Designing a minibinder against YajD

A loop tyrosine of the putative HNH nuclease YajD offered the starting binder both a ring to pack against and a backbone to hydrogen-bond with. Leucines, charged residues and the target's N-terminus completed the site. All structures and binding effects described here came from computational prediction, with none measured in a laboratory.

Target sequence: MSEYKTIEQKRKFYKSTGWKKLRQLALERDNHECQWCKKDGKVTHKDAATLEIDHVKEIEDYPELAYDLENLRTLCKHHHNKRHNRFDGKATKGINWDDEKW

Starting binder, 91 residues: SMSLKELIDKGWDLMIEGQILLMKGSKESLEEMKEIAEEIMELREEIIEKYENNDDDDDDDDALEEFRQFFNNYFLRILESLVEKMVAKLQ

Co-folded model of the target and the binder:
């Protein structure tokens, strides 16, 4: 059974070929736009902000959904930080969850 | 014949193709999903045979182990979920 609880397990997941392919598919599905900005009536495209793919249900608790496209959404850096309680103006204390660094 | 790494990469492509078919959600997509499932089953058999008969190619052990766990632990559940979502989308 695959688990994604330790830092090393998550690193292996985000480096996997399957994640890289799925990440690209999720970005294309979302037209390279932040989905939370879109709900606010704004357009935040990849040309305007760094976009990250967020797991709606965390892979630590839902490892069976790690590779499920419907469990993915595109968020800009700001909304990704906000979703994980990493507010602008406060230093992050946790691990960098940016999929670009794996 | 394809290397073990190429077979694993093909497995990921088949999984991605299955998820694209789910997004389409047509009756024709259900038949294509069945074909994808059959291809994944055949691919799994080939990877098992090659993995058990060949213990070299260890440079990507972490990726190979994760993908092997995917086939052994998630394969049927992912396929059942995709089929169930497809059936739900059609009626």
């Amino acid at each position: 059974m695959s688990e994604y609880k330790t830092i090393e397990q998550k690193r292996k997941f985000y480096k996997s070929t399957g994640w890289k392919k799925l990440r690209q598919l999720a970005l294309e599905r979302d037209n390279h736009e932040c989905q939370w900005c879109k709900k606010d009536g704004k357009v935040t495209h990849k040309d305007a902000a760094t976009l990250e793919i967020d797991h709606v249900k965390e892979i630590e608790d839902y490892p069976e959904l790690a590779y499920d496209l419907e469990n993915l959404r595109t968020l800009c850096k700001h909304h990704h930080n906000k979703r994980h309680n990493r507010f602008d103006g406060k230093a992050t204390k946790g691990i960098n969850w940016d999929d670009e660094k794996w | 014949s394809m290397s073990l790494k190429e077979l694993i990469d093909k497995g990921w492509d088949l999984m991605i193709e299955g998820q694209i078919l789910l997004m389409k959600g047509s009756k024709e997509s259900l038949e294509e999903m069945k074909e994808i499932a059959e291809e994944i089953m055949e691919l799994r058999e080939e990877i098992i045979e090659k993995y058990e008969n060949n213990d070299d190619d260890d440079d990507d052990d972490d990726a190979l182990e994760e993908f092997r766990q995917f086939f052994n632990n998630y394969f049927l559940r992912i396929l059942e979920s995709l089929v169930e979502k497809m059936v739900a989308k059609l009626q």

On binder helix 1, W12 lay against that tyrosine, target Y67, while I16, I20 and M23 covered the target's leucines. Helix 3 reached the target's N-terminus and its acidic D68 and E70. Each variant was built from and compared with the template, the best design so far. Edits always refer to the binder.

The first variant, M23A with E66Y, was predicted to bind far worse. M23 had rested against target R29 and L69, and E66 had hydrogen-bonded to target Y4. No reliable complex emerged to show which edit mattered.

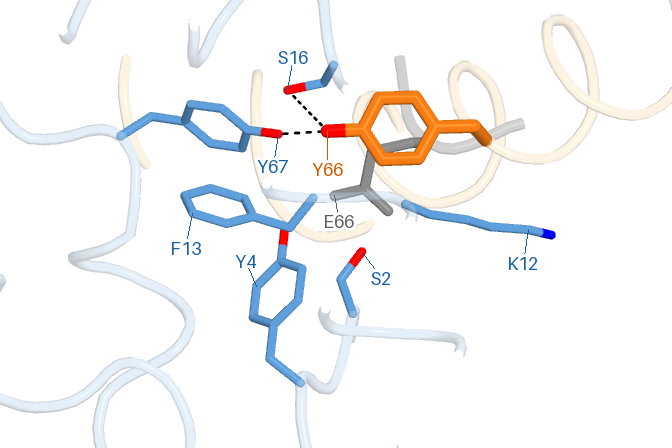
E66Y near target Y4, K12 and Y67, with the old side chain gray, the new one orange and target residues blue. Throughout, dashed lines are the polar contacts of just the one model drawn; the text counts only contacts that most of the models share.

W12T and M23I were expected to reduce affinity sharply, leaving the binder's placement uncertain. Threonine probably could not replace the broad ring that had covered target T17, G18, K21 and Y67.

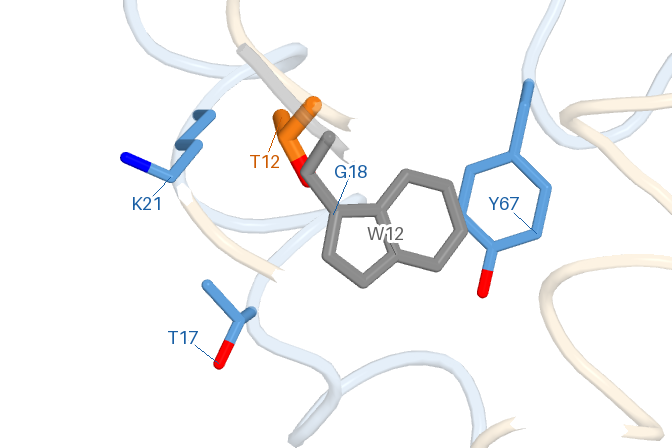
W12T, overlaid on the template's pose, beside target T17, G18, K21 and Y67.

Combining D13L, I16V and K85L gave much worse predicted binding and no dependable structure. Leucines could not keep the salt bridges from D13 to target K21 or from K85 to target D68 and E70, and valine offered less reach toward target L22 and L25.

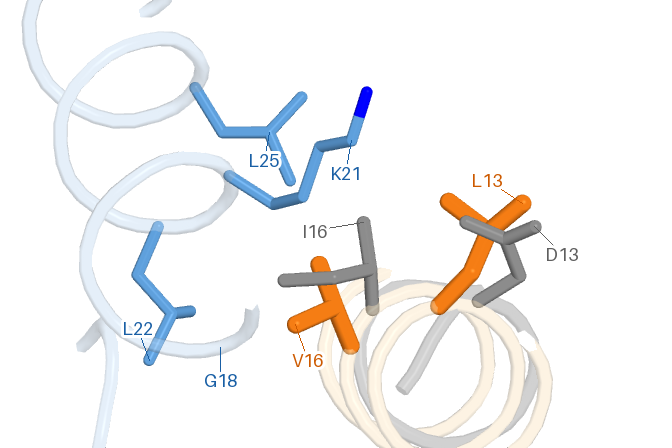
I16V and D13L with target K21, L22 and L25.

With D9E, W12D and Y74S, expected affinity fell steeply. The binder lost the rings that had met target Y67 and P63, a plausible reason why it could not be placed reliably.

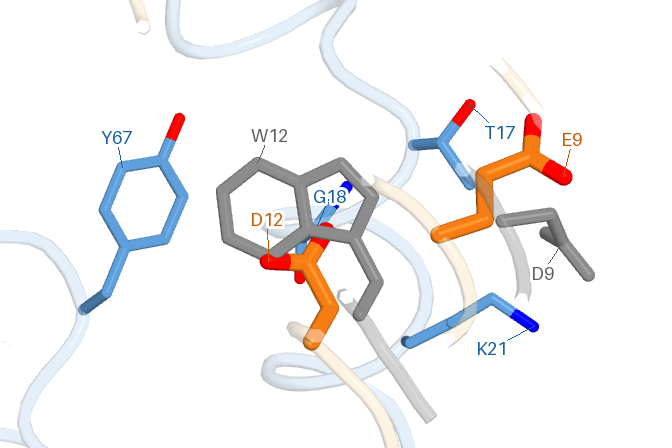
W12D and D9E, overlaid on the template's pose, near target T17, K21 and Y67.

F67Y and R77F were expected to enhance affinity, and this variant became the template. Where arginine had only grazed target M1 and E64, phenylalanine packed against both, suggesting that a flat nonpolar surface suited them. Binder position 67 made no lasting contact either way. Elsewhere, binder E65 gained a salt bridge to target K12, and binder E66 a hydrogen bond to target T17.

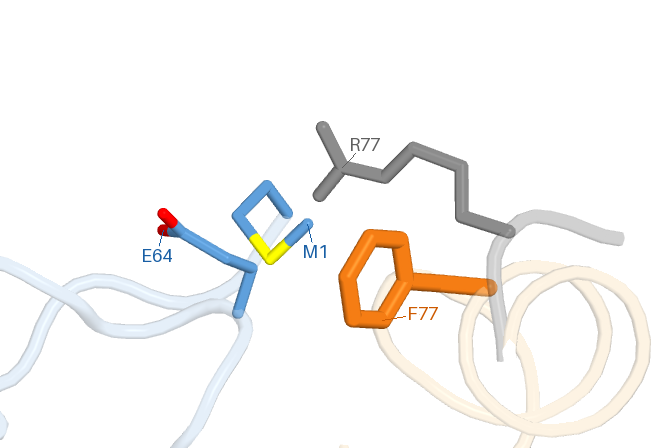
R77F beside target M1 and E64.

A variant carrying D9L, E65I and E66A was predicted to bind far worse, with no trustworthy arrangement. D9 had been peripheral, so losing the polar links from E65 and E66 to target K12 and T17 seemed the likelier cause.

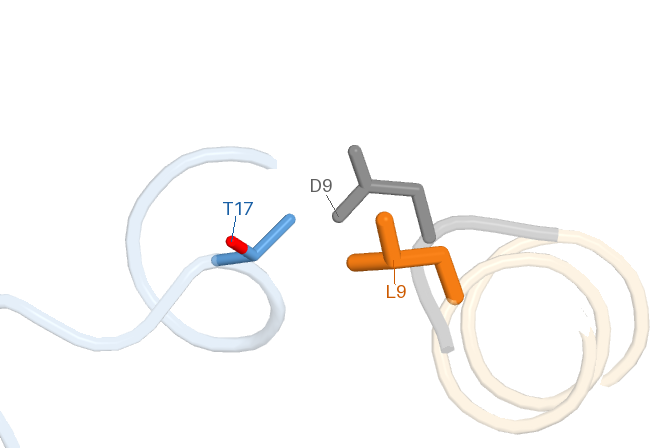
D9L beside target T17.

Q69R plus S81Y was expected to reduce affinity. Yet R69 packed against target K12, which glutamine had only brushed, and Y81, unlike serine, reached target L65 and hydrogen-bonded to D68. Binder N73 lost its hydrogen bond to target S2, but the contacts did not clearly explain the decline.

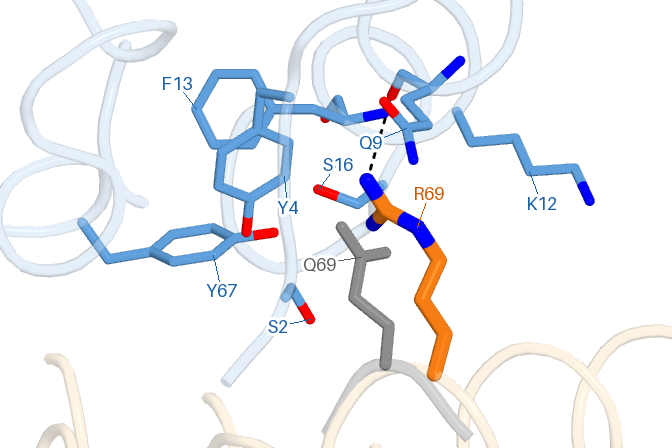
Q69R among target K12, F13, S16 and Y67.

For F77G with I78E, the prediction was worse binding. Glycine gave up the packing against target M1 and E64, while glutamate abandoned isoleucine's contact with target Y67 and merely skimmed E64. Glycine may also have loosened the helix.

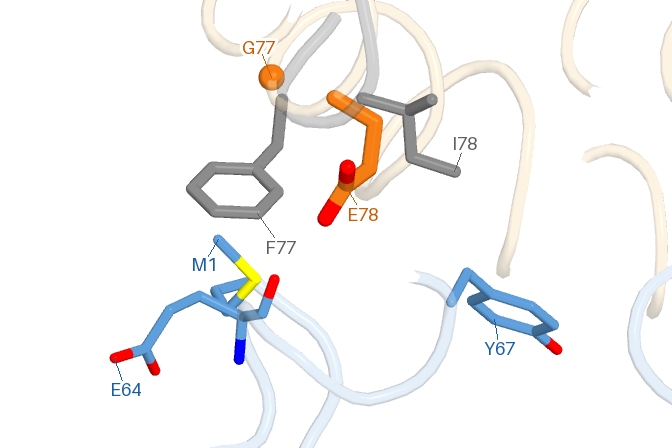
I78E and F77G with target M1, E64 and Y67.

N72K and K85L together were predicted to bind far worse, without a settled position. N72 had scarcely met target M1, so suspicion fell on removing K85, the positive partner of target D68 and E70.

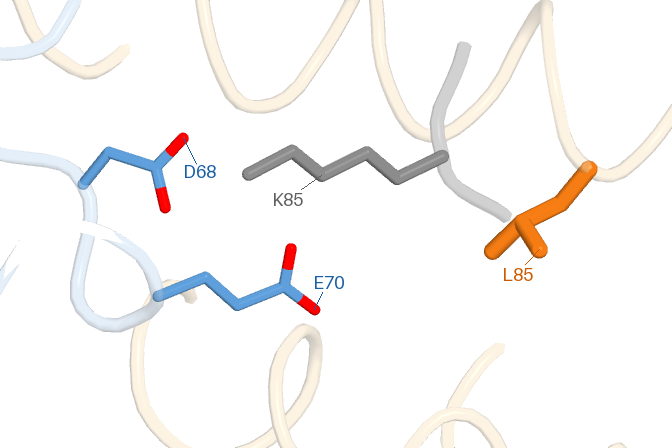
K85L, overlaid on the template's pose, near target D68 and E70.

D9T, I20A and E66M brought a large drop in expected affinity. The complex was too uncertain to inspect, but alanine shortened the side chain that had covered target L25, and methionine was a poor substitute for glutamate's hydrogen bonding to target T17.

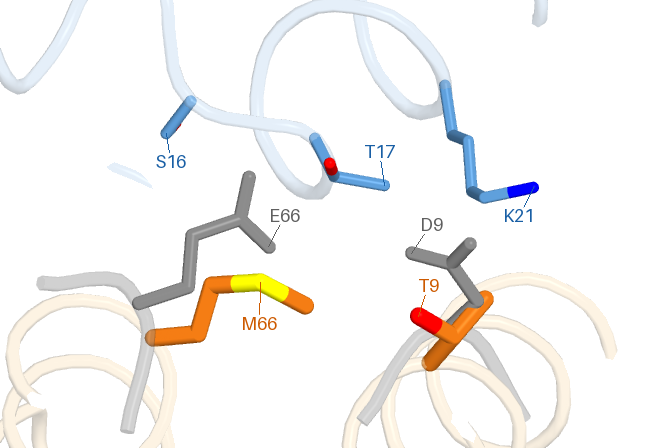
E66M and D9T near target S16, T17 and K21.

The variant with Q19M, E66I and F77S was predicted to bind worse. M19 lay against target L22 and L25 in place of glutamine's hydrogen bonds to the backbone of target Y67 and L69. I66 and S77 lost their predecessors' contacts, and the new packing apparently did not compensate.

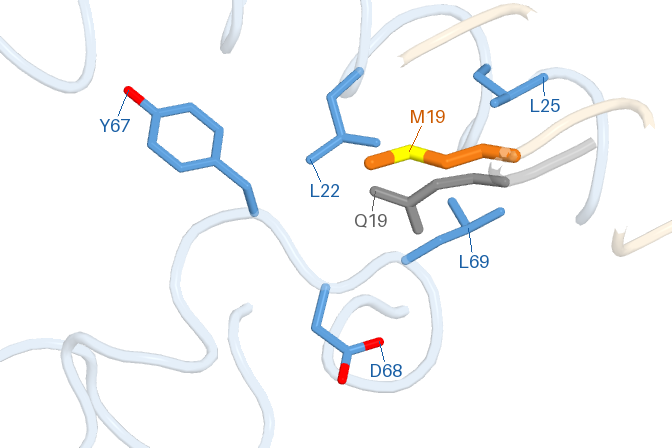
Q19M among target L22, L25, Y67 and L69.

I16L, N72I and K85N were expected to reduce affinity greatly, and no credible complex formed. Leucine changed the shape presented to target K21 and L22, while neutral asparagine could not preserve K85's salt bridges.

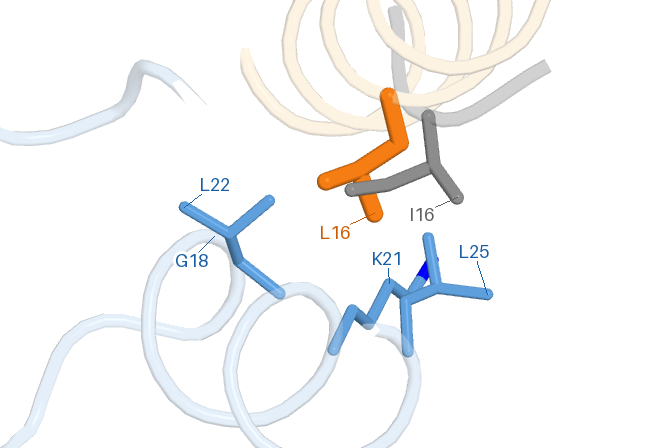
I16L with target K21, L22 and L25.

Predicted binding was also far worse with D13E, Q19M and E66Q, and the binder's position was unresolved. Each edit altered a polar contact, respectively with target K21, the backbone of Y67 and L69, and T17. Such bonds depend on geometry, so even the conservative edits may have contributed.

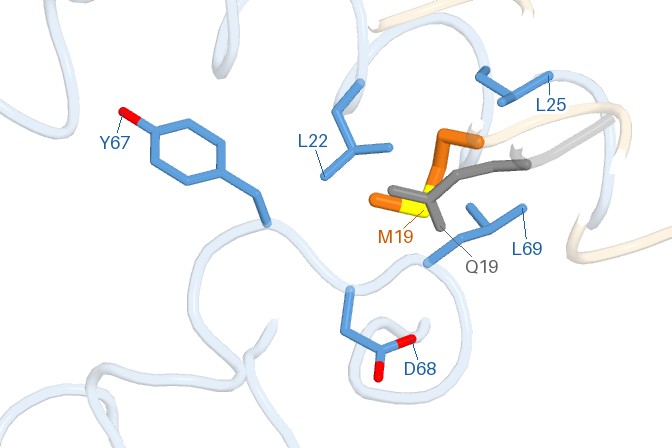
Q19M, overlaid on the template's pose, near target L22, Y67 and L69.

M15L, Y74E and S81Y yielded a variant predicted to bind better, and all were carried forward. E74 kept a hydrogen bond to target Y4 while giving up tyrosine's broad packing, and position 15 remained without steady contact. Y81 added packing and a hydrogen bond at target D68. That may have helped, but S81Y had also accompanied a decline alongside Q69R, so it could not claim the credit alone.

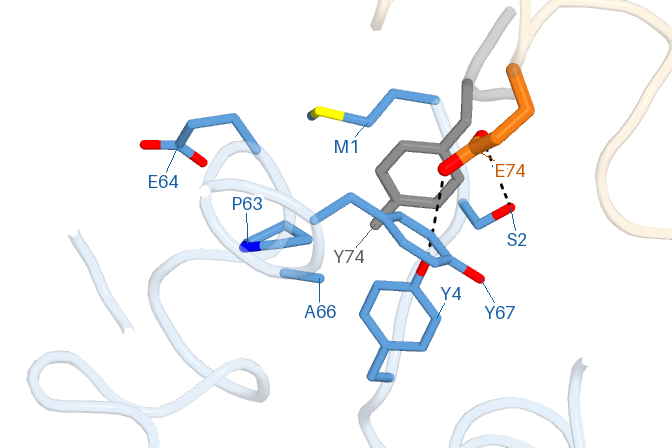
Y74E among target S2, Y4, P63 and Y67.

Y51L, D57S and I78H were expected to enhance affinity further, giving the next template. Histidine retained isoleucine's packing against target Y67, extended it to E64 and hydrogen-bonded to target S2 and Y4. A polar ring plausibly suited this mixed surface. Binder N73 also gained a backbone-to-backbone hydrogen bond with target S2, and binder L15 now met target Y67. Positions 51 and 57 had no steady target contact, although indirect effects remained possible.

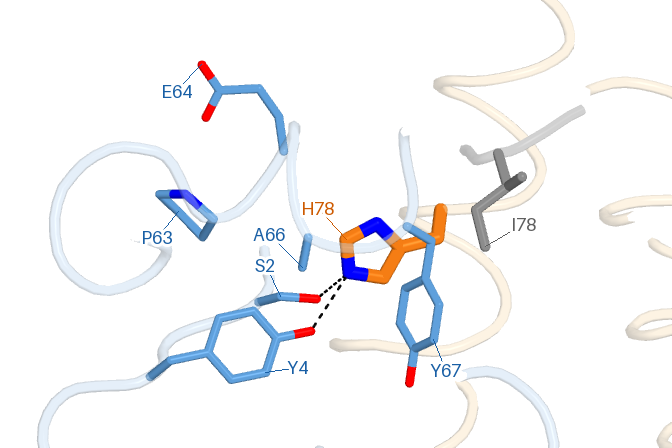
I78H among target S2, Y4, E64 and Y67.

The pair G18A and K89R made predicted binding far worse. R89 gained a salt bridge to target E70, but binder N73 and H78 lost hydrogen bonds to target S2. Position 18 had no steady target contact before or after. Its added methyl might have shifted the binder's helices, though the contacts left the cause open.

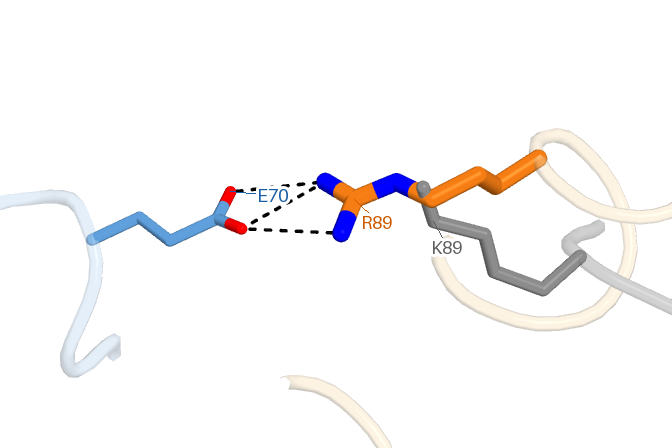
K89R beside target E70.

M23A with D59E left expected affinity about unchanged, and the template was retained. Alanine lost methionine's contact with target R29 and only grazed L69, while binder loop position 59 stayed off the interface. M23 thus seemed dispensable here, hinting that E66Y had harmed the first variant, albeit on a different template.

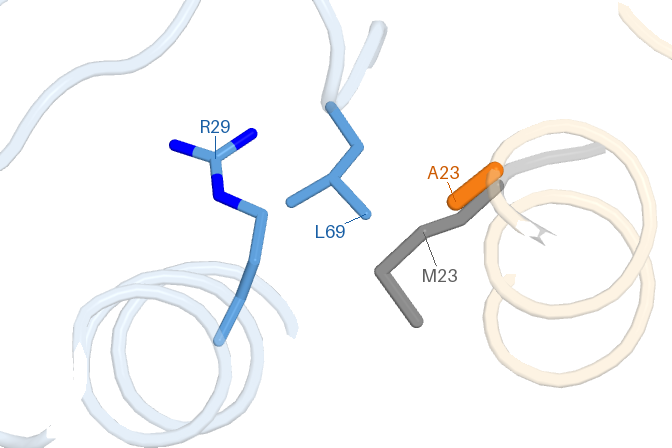
M23A beside target R29 and L69.

W12V, Q19A and F70E were expected to reduce affinity severely. Valine lost tryptophan's packing against target T17 and Y67 and hardly reached G18, and alanine lost glutamine's bonds to the target backbone. A new salt bridge from binder E70 to target K12 apparently could not offset this.

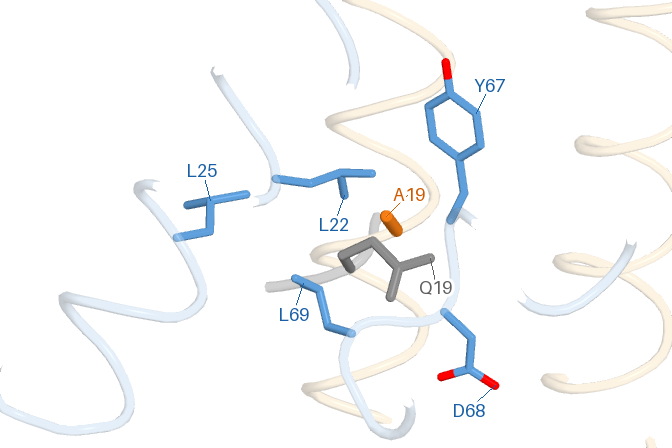
Q19A among target L22, Y67 and L69.

The best design overall was the template that resulted from Y51L, D57S and I78H, which also carried F67Y, R77F, M15L, Y74E and S81Y. It was predicted to bind far better than the start, with a confidently modelled interface.

Final binder: SMSLKELIDKGWDLLIEGQILLMKGSKESLEEMKEIAEEIMELREEIIEKLENNDDSDDDDDALEEYRQFFNNEFLFHLEYLVEKMVAKLQ

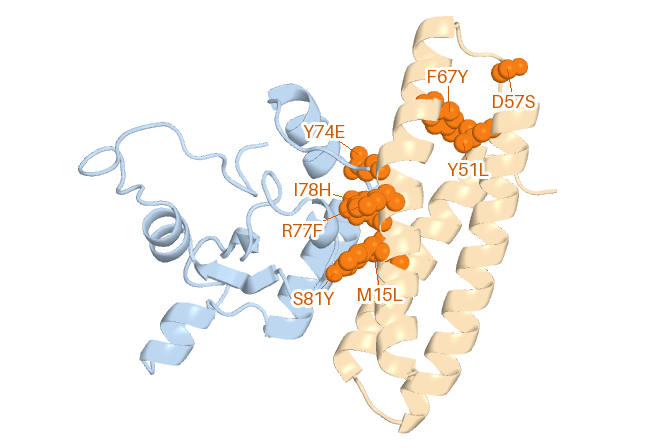
The final complex, with the target pale blue, the binder pale orange and side chains that differ from the start as orange spheres.

On binder helix 1, the predictions favored a large aromatic at 12 against target T17, G18 and Y67, an acid at 13 for target K21, aliphatic side chains at 16 and 20 for the target's leucines, and glutamine at 19 for the loop backbone. On helix 3, they favored a hydrogen-bonding group at 74 for target Y4, phenylalanine at 77 and histidine at 78 by the target's N-terminus, tyrosine at 81 for target D68, and lysine at 85 for target D68 and E70.

Because edits came in groups, these preferences remained inferences. Binder position 23 tolerated alanine in one setting, but the predictions disfavored variants that shrank W12 or F77, replaced Q19 or E66, or removed the charge at 85. They also argued against adding an outlying salt bridge at the cost of the packing and hydrogen bonds around target S2, Y4 and Y67.